# Reading a Nanobody Interface: DUF995 Domain-Containing Protein from *Eikenella*

The target is a DUF995 domain-containing protein from *Eikenella*; the sequence may be one domain of it.

Target sequence: MKKYFILLLLSVSLSTAAMPDINFSGNWSWASKPLWRSPENLYSFTLNLIQQGNTVSGEWAHIQSDNIIKAHGKVRGYIQHGRLTLEYCTENSGNLYKYKPCPQYEQFNGYYVLQSDGHLQEYIQNSTKPSVYHPSLNYNKQ

Starting nanobody (VHH), numbered sequentially along the chain: QVQLQESGGGLVQPGGSLRLSCAASGTDYVFRFMGWYRQAPGKERELVASIDKINIPFYAESVEGRFTISRDNVKNTLYLQMNSLKPEDTAMYYCRDYTTDSWGQGTQVTVSS

Predicted starting complex, target first:
Amino acid sequence: MKKYFILLLLSVSLSTAAMPDINFSGNWSWASKPLWRSPENLYSFTLNLIQQGNTVSGEWAHIQSDNIIKAHGKVRGYIQHGRLTLEYCTENSGNLYKYKPCPQYEQFNGYYVLQSDGHLQEYIQNSTKPSVYHPSLNYNKQ
Amino acid sequence: QVQLQESGGGLVQPGGSLRLSCAASGTDYVFRFMGWYRQAPGKERELVASIDKINIPFYAESVEGRFTISRDNVKNTLYLQMNSLKPEDTAMYYCRDYTTDSWGQGTQVTVSS
């Protein structure tokens, strides 16, 4: 909904004396809309983050219906100018296909911001215009 | 709003192969959380394969090892390579963009001798 429009926060916060507390810690979740009468098609992606200063660590999970974890792993990252940048690695938990196995991390080509409504908004880098980013998953805090 | 259009369906013999395409239109390329679903007559629409934002694919057990989901970021196109097709793969196949909850119109796949 509110693609913020982080633009307003970013433009203001970068030059003002009062910055909001930026705290990415939390259990963040995005879920697909379920199909009518077909809950096994529900997907969710979760980020369980712990912020310590300007560094962030935590875990990610890709969950299918009935809380079946299809993939999971670890994240680490840092905060710069109100934007969180993460790296991902995968811990094998079933029949999942590869990304770099932990502890080898792979850079996520994007960033995250906290929206004023309390959501965590993910942005993904455009593949042919590297200075352009598009909104992607919008996470609720659990 | 992303508009999605599937293509590549058709009639094929058992053991054959098809490659489905799902073109996303209207804007610059954006990598998204995407999936393929199928619906056979009289059955519920079911997940076939998905690919998440960090390029991790998932497959239904019935298609694992035979189908491959992939994406061309330059062409903004999602693919489903279907090998070793069986009569039970006969269905209307749909692509879905989970980010916007958008669906295509579908492309028919019929596997029959």
């Amino acid at each position: 909904m509110k693609k913020y429009f982080i633009l307003l926060l970013l433009s203001v916060s970068l030059s003002t004396a009062a910055m909001p507390d930026i705290n990415f810690s939390g259990n963040w979740s995005w879920a697909s809309k379920p199909l009518w009468r077909s809950p096994e098609n529900l997907y969710s992606f979760t980020l369980n983050l712990i912020q310590q200063g300007n560094t962030v660590s935590g875990e990610w999970a890709h969950i299918q219906s009935d809380n079946i974890i299809k993939a999971h792993g670890k994240v680490r990252g840092y905060i710069q100018h109100g934007r969180l940048t993460l790296e991902y690695c995968t811990e094998n938990s079933g029949n999942l296909y590869k990304y770099k196995p932990c502890p080898q991390y792979e850079q996520f080509n994007g960033y995250y911001v906290l929206q004023s409504d309390g959501h965590l908004q993910e942005y993904i880098q455009n593949s042919t215009k590297p200075s352009v980013y598009h909104p992607s998953l919008n996470y609720n805090k659990q | 709003q992303v508009q999605l259009q599937e293509s590549g369906g058709g009639l094929v013999q058992p053991g054959g192969s098809l490659r489905l395409s799902c073109a996303a239109s209207g804007t610059d390329y954006v990598f998204r959380f995407m999936g393929w679903y199928r619906q056979a007559p009289g059955k519920e629409r079911e997940l076939v394969a998905s690919i998440d934002k960090i390029n991790i694919p998932f497959y239904a057990e019935s298609v694992e090892g035979r189908f491959t989901i992939s994406r061309d970021n330059v062409k903004n196109t999602l693919y489903l390579q279907m090998n070793s097709l069986k009569p039970e793969d006969t269905a209307m196949y749909y692509c879905r963009d989970y980010t916007t909850d958008s669906w295509g119109q579908g492309t028919q796949v019929t596997v029959s001798s």

Every structure and every change in binding described here is computed by modelling the complex; nothing has been measured at the bench.

## The tip of CDR2

The first variant carries a single mutation, I54->F. The modelled interface improves, and F54 enters the parent sequence. Position 54 sits in CDR2, where the original isoleucine packs against the target's W60 and Y88. Phenylalanine keeps both contacts and adds the target's F45 and F108. The gain comes despite some losses nearby, including a hydrogen bond from K53 to the target's Y88. A likely reason is that a larger, aromatic side chain covers more of this aromatic patch. Because the mutation is made alone, the predicted gain belongs to it.

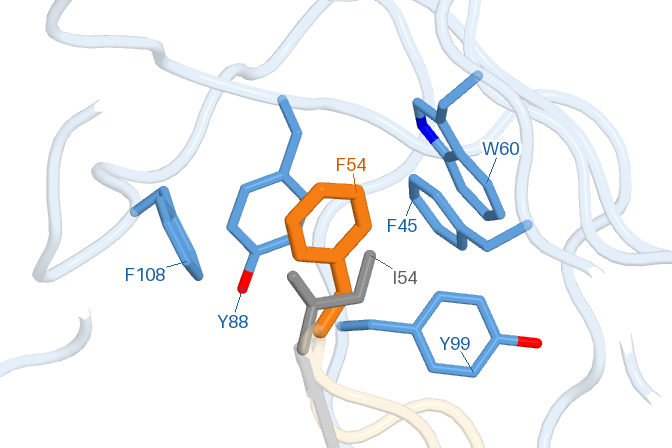
I54->F in close-up beside the target's F45, W60, Y88 and F108, with the old side chain in gray, the new one in orange and the target's residues in blue. Dashes in these pictures mark polar contacts in a single prediction; a bond that most other predictions lack is treated as absent in the text.

## CDR1, the CDR3 arginine and the rest of CDR2

V30->L is combined with R96->V. Predicted affinity is lower, so the parent sequence stays as it is. In CDR1, V30 packs on the target's I124 and N126, whereas L30 makes only slight contact with S127. In CDR3, the side chain of R96 hydrogen-bonds to the backbone of the target's K33, and V96 makes no steady contact at all. Valine's side chain cannot form a hydrogen bond, which probably contributes. The salt bridge between D28 and the target's K129 also disappears, and the two mutations cannot be separated.

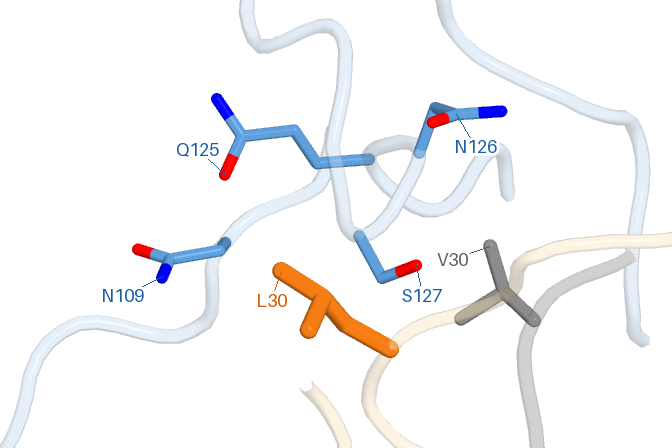
V30->L near the target's Q125, N126 and S127, with the old binder laid onto the new pose.

Another variant brings together I51->L, F54->E and P57->K, all in CDR2. The modelled interface deteriorates sharply, and the parent sequence is kept. In the parent, F54 packs among the target's F45, W60, Y88 and F108, P57 lies against L96 and Y97, and I51 has no steady target contact. The variant's own placement is too uncertain to compare contact by contact. Putting a negative charge where an aromatic ring sat among aromatic residues is a plausible cause, but the other two mutations may share the blame.

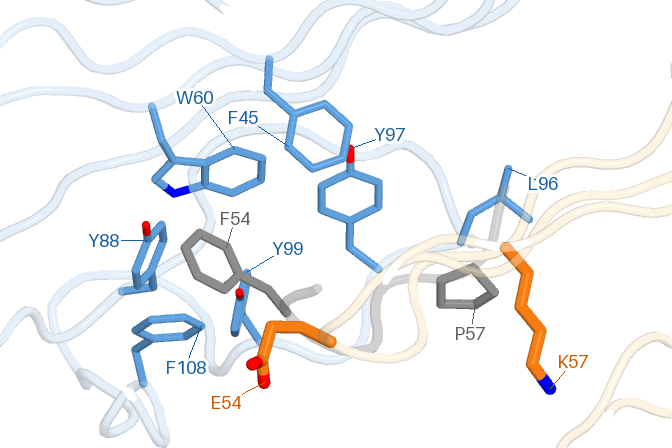
F54->E and P57->K beside the target's W60, Y88, L96 and Y97.

R32->L plus F58->Y leaves predicted affinity about where it was, and neither mutation is carried forward. In CDR1, R32 packs on the target's I124 and its side chain hydrogen-bonds to the backbone of Q125; L32 keeps the packing but loses the bond. In CDR2, F58 has only a light touch on the target's H62, while Y58 hydrogen-bonds to H62 and packs on A71 as well. One polar contact is lost and another gained, which may be why the prediction hardly moves.

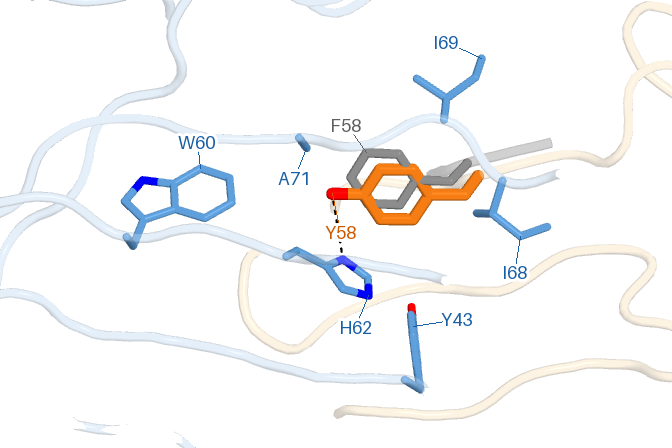
F58->Y close to the target's H62 and A71.

V30->P appears together with F54->S. This pair is expected to reduce affinity severely, and the parent sequence stands. V30 had been packing on the target's I124 and N126, and F54 on its aromatic cluster of F45, W60, Y88 and F108. No trustworthy position emerges for the new side chains, so their contacts cannot be read. Serine is small and polar, a poor substitute for a ring in an aromatic setting, though proline at position 30 could be equally responsible.

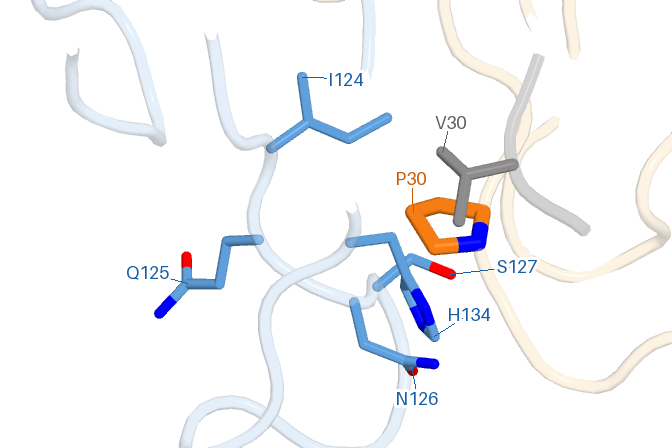
V30->P near the target's I124, N126, S127 and H134.

I56->R and F58->N change two more CDR2 positions. The modelled interface deteriorates, and the parent sequence remains. On paper the contacts look richer: R56 packs on the target's W60, Y97 and Y99 and hydrogen-bonds to T90, where I56 packed on Y99 alone. N58 hydrogen-bonds to the target's K70, while F58 merely brushed H62. The listed contacts therefore do not explain the lower prediction, a reminder that adding contacts does not guarantee a better interface.

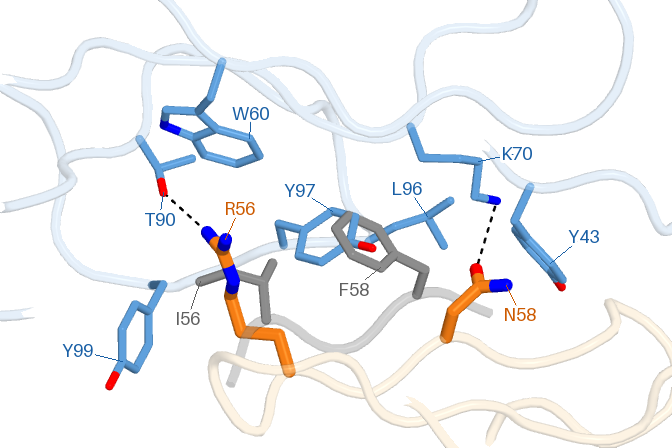
I56->R and F58->N among the target's W60, K70, T90, Y97 and Y99.

With F58->T and T99->V, the modelled interface improves, and both mutations join the parent sequence. At position 58, a light touch on the target's H62 becomes equally light contact with Y43, Q64 and K70. In CDR3, V99 packs on the target's S136 just as T99 did. Smaller and more polar, threonine may suit the edge of CDR2 better than a phenylalanine that finds little to pack on. The contacts barely change, however, so the gain is only partly explained and belongs to the pair.

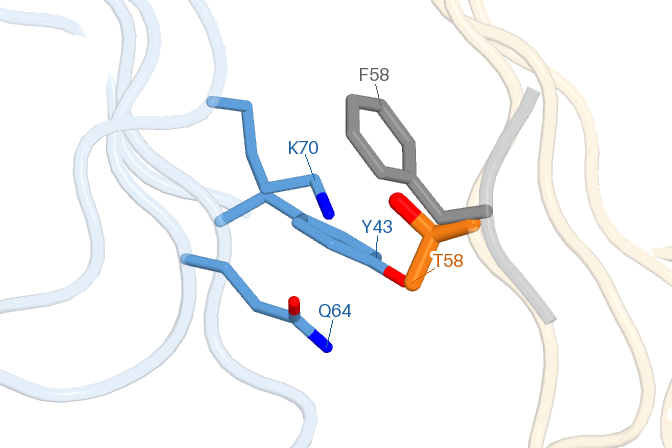
F58->T near the target's Y43, Q64 and K70, with the old binder laid onto the new pose.

## The CDR3 tyrosine and its surroundings

D28->S is paired with Y98->M. Predicted affinity is lower, and the parent sequence is unchanged. D28, in CDR1, forms a salt bridge with the target's K129, and its backbone hydrogen-bonds to H134; S28 only grazes N126 and H134. In CDR3, Y98 packs on the target's W30, S32 and Y43, of which M98 keeps only Y43. Serine carries no charge to pair with K129, and methionine has no aromatic ring. Either loss could matter, and this variant cannot rank them.

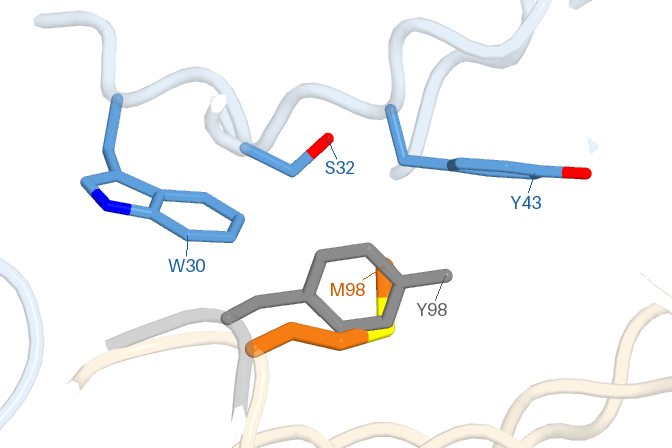
Y98->M beside the target's W30, S32 and Y43.

F33->Y and V99->I alter CDR1 and CDR3 together. The modelled interface deteriorates, leaving the parent sequence in place. F33 packs on the target's W30, Y43 and F45, whereas Y33 holds F45, gains L137 and loses the other two. I99 still packs on the target's S136 and reaches L137 too. The hydrogen bond from S50 to the target's Y43 also goes. Tyrosine's added hydroxyl may fit poorly in this largely nonpolar spot, but the larger I99 is not cleared.

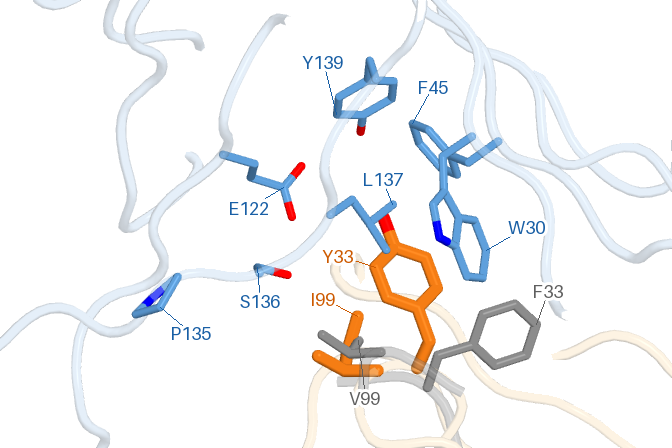
F33->Y and V99->I around the target's W30, F45, S136 and L137.

P57->A is joined by Y98->Q. Predicted affinity is far lower, and the parent sequence holds. A57 touches the target lightly, at L96 and Y97, much as P57 did at K70 and Y97. The larger change is at position 98, where firm packing on the target's W30, S32 and Y43 shrinks to faint contact with the same three residues. Glutamine is polar and lacks a ring, so it is probably a weak partner for W30 and Y43. S50 also loses its contacts with Y43.

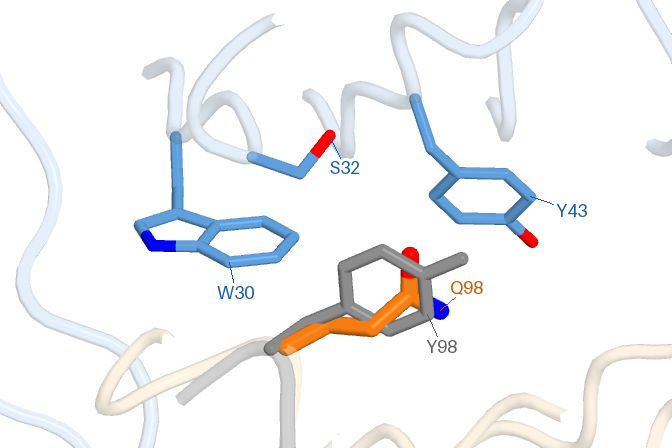
Y98->Q facing the target's W30, S32 and Y43.

S50->T accompanies Y98->H. The pair is expected to reduce affinity, and the parent sequence goes forward unaltered. S50, in CDR2, hydrogen-bonds to the target's Y43 and packs on it; T50 scarcely makes contact there. H98 still packs on the target's S32 and Y43 but gives up W30. Histidine is aromatic, yet smaller and more polar than tyrosine, which may explain the lost packing. The weaker contact at position 50 is an equally good candidate.

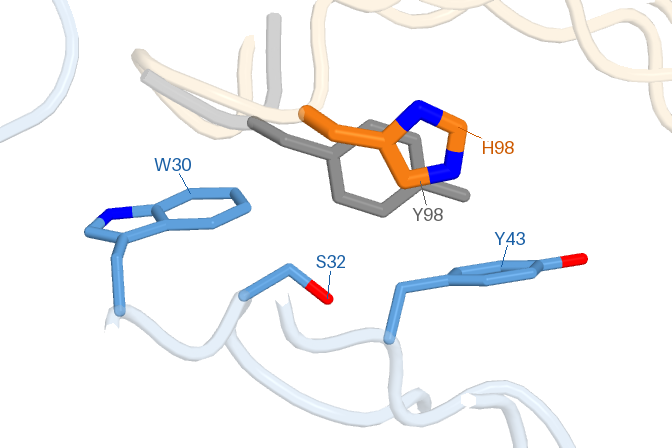
Y98->H next to the target's W30, S32 and Y43.

## Charged and polar positions around the rim

K53->P is tested alone, and predicted affinity stays about the same. The mutation is not carried forward. K53 is a busy CDR2 residue: it packs on the target's F45 and L137, forms a salt bridge with E122 and hydrogen-bonds to Y139. P53 has no steady target contact. Meanwhile, the binder's R32 takes up a salt bridge with E122. That replacement charge pairing may offset part of the loss, and it shows that a long contact list need not mean a large contribution.

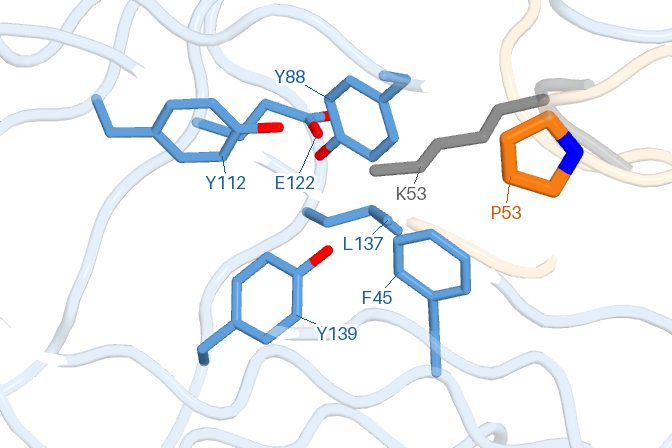
K53->P near the target's F45, E122, L137 and Y139.

D28->L, also made alone, lowers predicted affinity, and D28 stays in the parent sequence. L28 still packs on the target's H134, its backbone still hydrogen-bonds to that residue, and it packs on K129. What disappears is the salt bridge with K129. Since leucine is uncharged, the lost charge pairing is the simplest explanation, and here no second mutation blurs the picture.

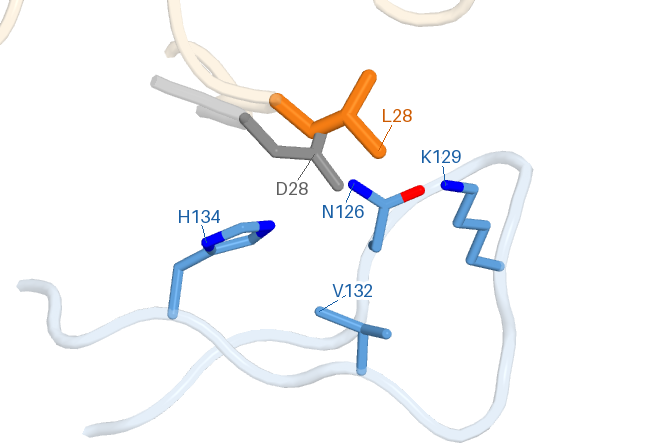
D28->L beside the target's K129 and H134.

N55->S and R96->N are introduced together. The modelled interface deteriorates markedly, and the parent sequence remains the reference. At position 55, in CDR2, one set of light contacts replaces another: Y97 and K98 of the target give way to K98 and Y99. In CDR3, the side-chain hydrogen bond from R96 to the backbone of the target's K33 is gone, and N96 finds no steady partner. Asparagine is polar but much shorter than arginine, so it may not reach. That is the clearer loss, though not an isolated one.

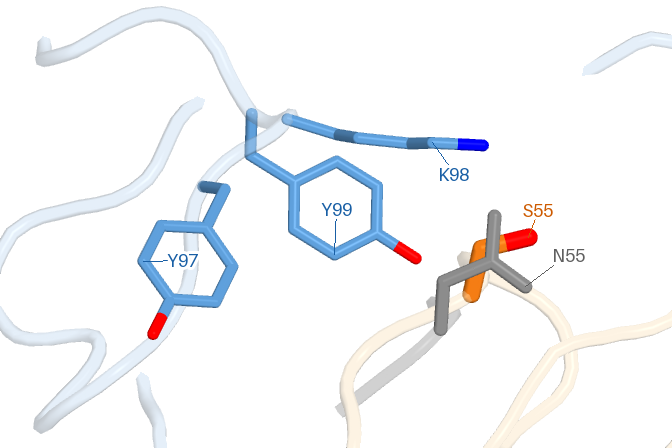
N55->S near the target's Y97, K98 and Y99.

Y29->F, F33->I and T58->A form a triple variant. Predicted affinity is lower, and none of the three is kept. F29 loses a slight contact with the target's H134. I33 packs on the target's W30 and Y43 but exchanges F45 for L137, and A58 retains only a faint touch on Q64. The neighboring V30 also loses its packing on N126 and H134. Isoleucine is nonpolar but not aromatic, a possible weakness beside W30 and Y43; the separate contributions remain unknown.

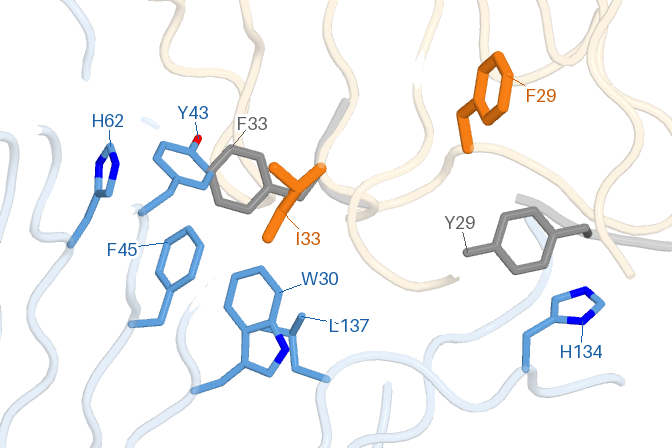
Y29->F and F33->I around the target's W30, Y43, F45 and H134.

The combination V30->E plus F31->I plus N55->D improves the modelled interface, and all three mutations enter the parent sequence. V30 packs on the target's N126 and H134. E30 packs on S127 and H134, and its side chain hydrogen-bonds to both the backbone and the side chain of S127. Neither F31 nor I31 has a steady target contact, and D55 lightly touches K98. Glutamate's polarity seems to suit this polar stretch, but the gain is shared among three changes.

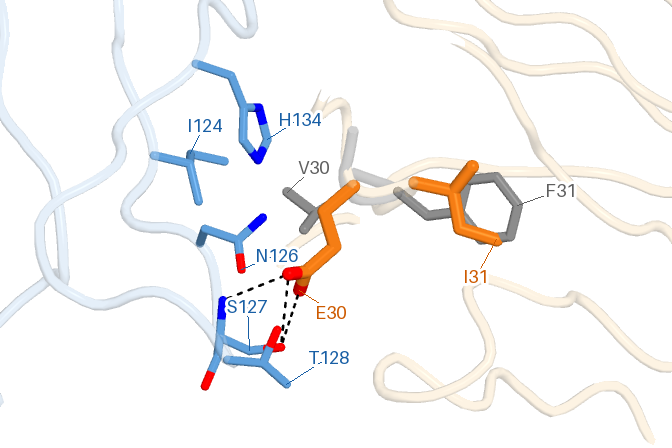
V30->E and F31->I near the target's N126, S127 and H134.

## CDR1 and CDR2 in the altered background

R32->S is combined with K53->P. The modelled interface improves, and both mutations are adopted. S32 makes only slight contact with the target's I124 and S136, where R32 packed on I124. P53 packs on the target's F45 but gives up L137, the salt bridge with E122 and the hydrogen bond to Y139. Elsewhere, E30 gains packing on I124 and F54 gains H62. The local losses do not explain the improvement. K53->P alone was neutral in an earlier background, so the credit cannot be assigned to either mutation.

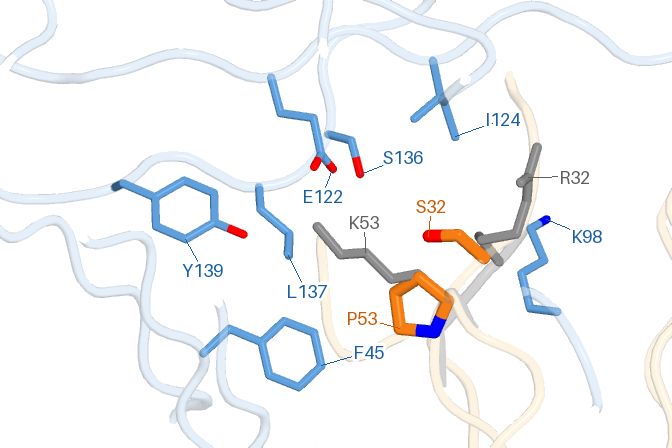
R32->S and K53->P among the target's F45, E122, I124 and L137.

D28->T, F33->W and S50->G leave predicted affinity essentially level, and the parent sequence is retained. T28's backbone hydrogen-bonds to the target's N126 instead of H134. W33 keeps W30, Y43 and F45 and adds H62 and L137, as expected of a larger aromatic side chain. G50, however, has no side chain to hydrogen-bond to Y43, and P53 loses its packing on F45. Gains and losses may roughly cancel.

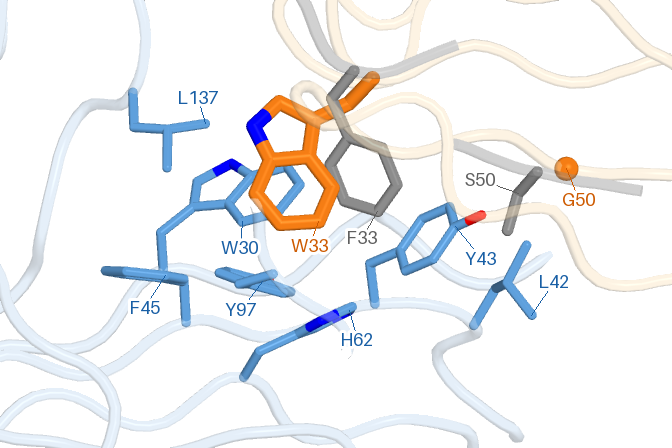
F33->W and S50->G beside the target's W30, Y43, F45, H62 and L137.

The overall best design is the parent sequence that includes R32->S and K53->P. Its predicted affinity is far higher than that of the starting nanobody, and its interface is modelled with confidence.

Final nanobody: QVQLQESGGGLVQPGGSLRLSCAASGTDYEISFMGWYRQAPGKERELVASIDPFDIPTYAESVEGRFTISRDNVKNTLYLQMNSLKPEDTAMYYCRDYVTDSWGQGTQVTVSS

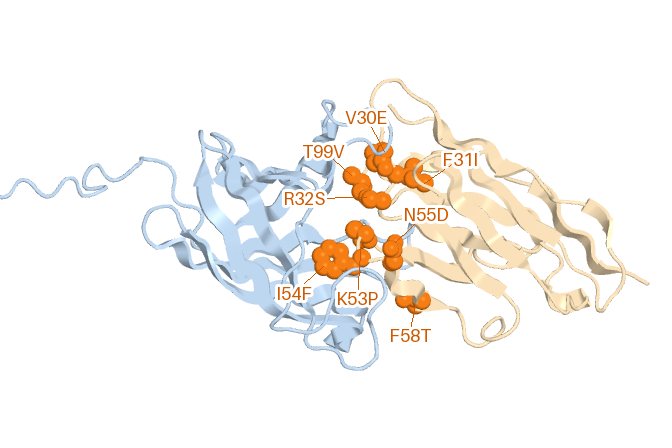
The whole final complex, with the target in pale blue, the binder in pale orange and the side chains that differ from the start as orange spheres.

## What this target wants from a binder

The predictions favor an aromatic core. Phenylalanine at 54 is the best-supported choice: alone it improves on isoleucine, and in the final model it packs on the target's W60, H62, Y88 and Y99. Both variants that place a polar or charged residue there fare far worse, although other mutations accompany them. Position 33 favors a large, nonpolar aromatic side chain against W30, Y43 and F45; tryptophan appears tolerable in its one combination. Tyrosine at 98 is worth keeping, since methionine, glutamine and histidine all occur in poorer variants, each with a partner mutation.

Around that core, specific polar contacts matter. R96 should probably stay, because both replacements lose its bond to K33's backbone and both variants fare worse. An acid at 28 is preferable to leucine, though the final model no longer shows its salt bridge with K129, and threonine is neutral in company. Glutamate at 30 suits S127, with the credit shared. Serine at 50 can hydrogen-bond to Y43, but the neutral variant with glycine leaves its importance uncertain.

At the edges, less can be enough. Threonine at 58, valine at 99, and serine at 32 with proline at 53 all belong to improved combinations. What the predictions advise against is polar or charged replacement in the aromatic core, loss of the arginine at 96, and judging a mutation by its number of contacts alone.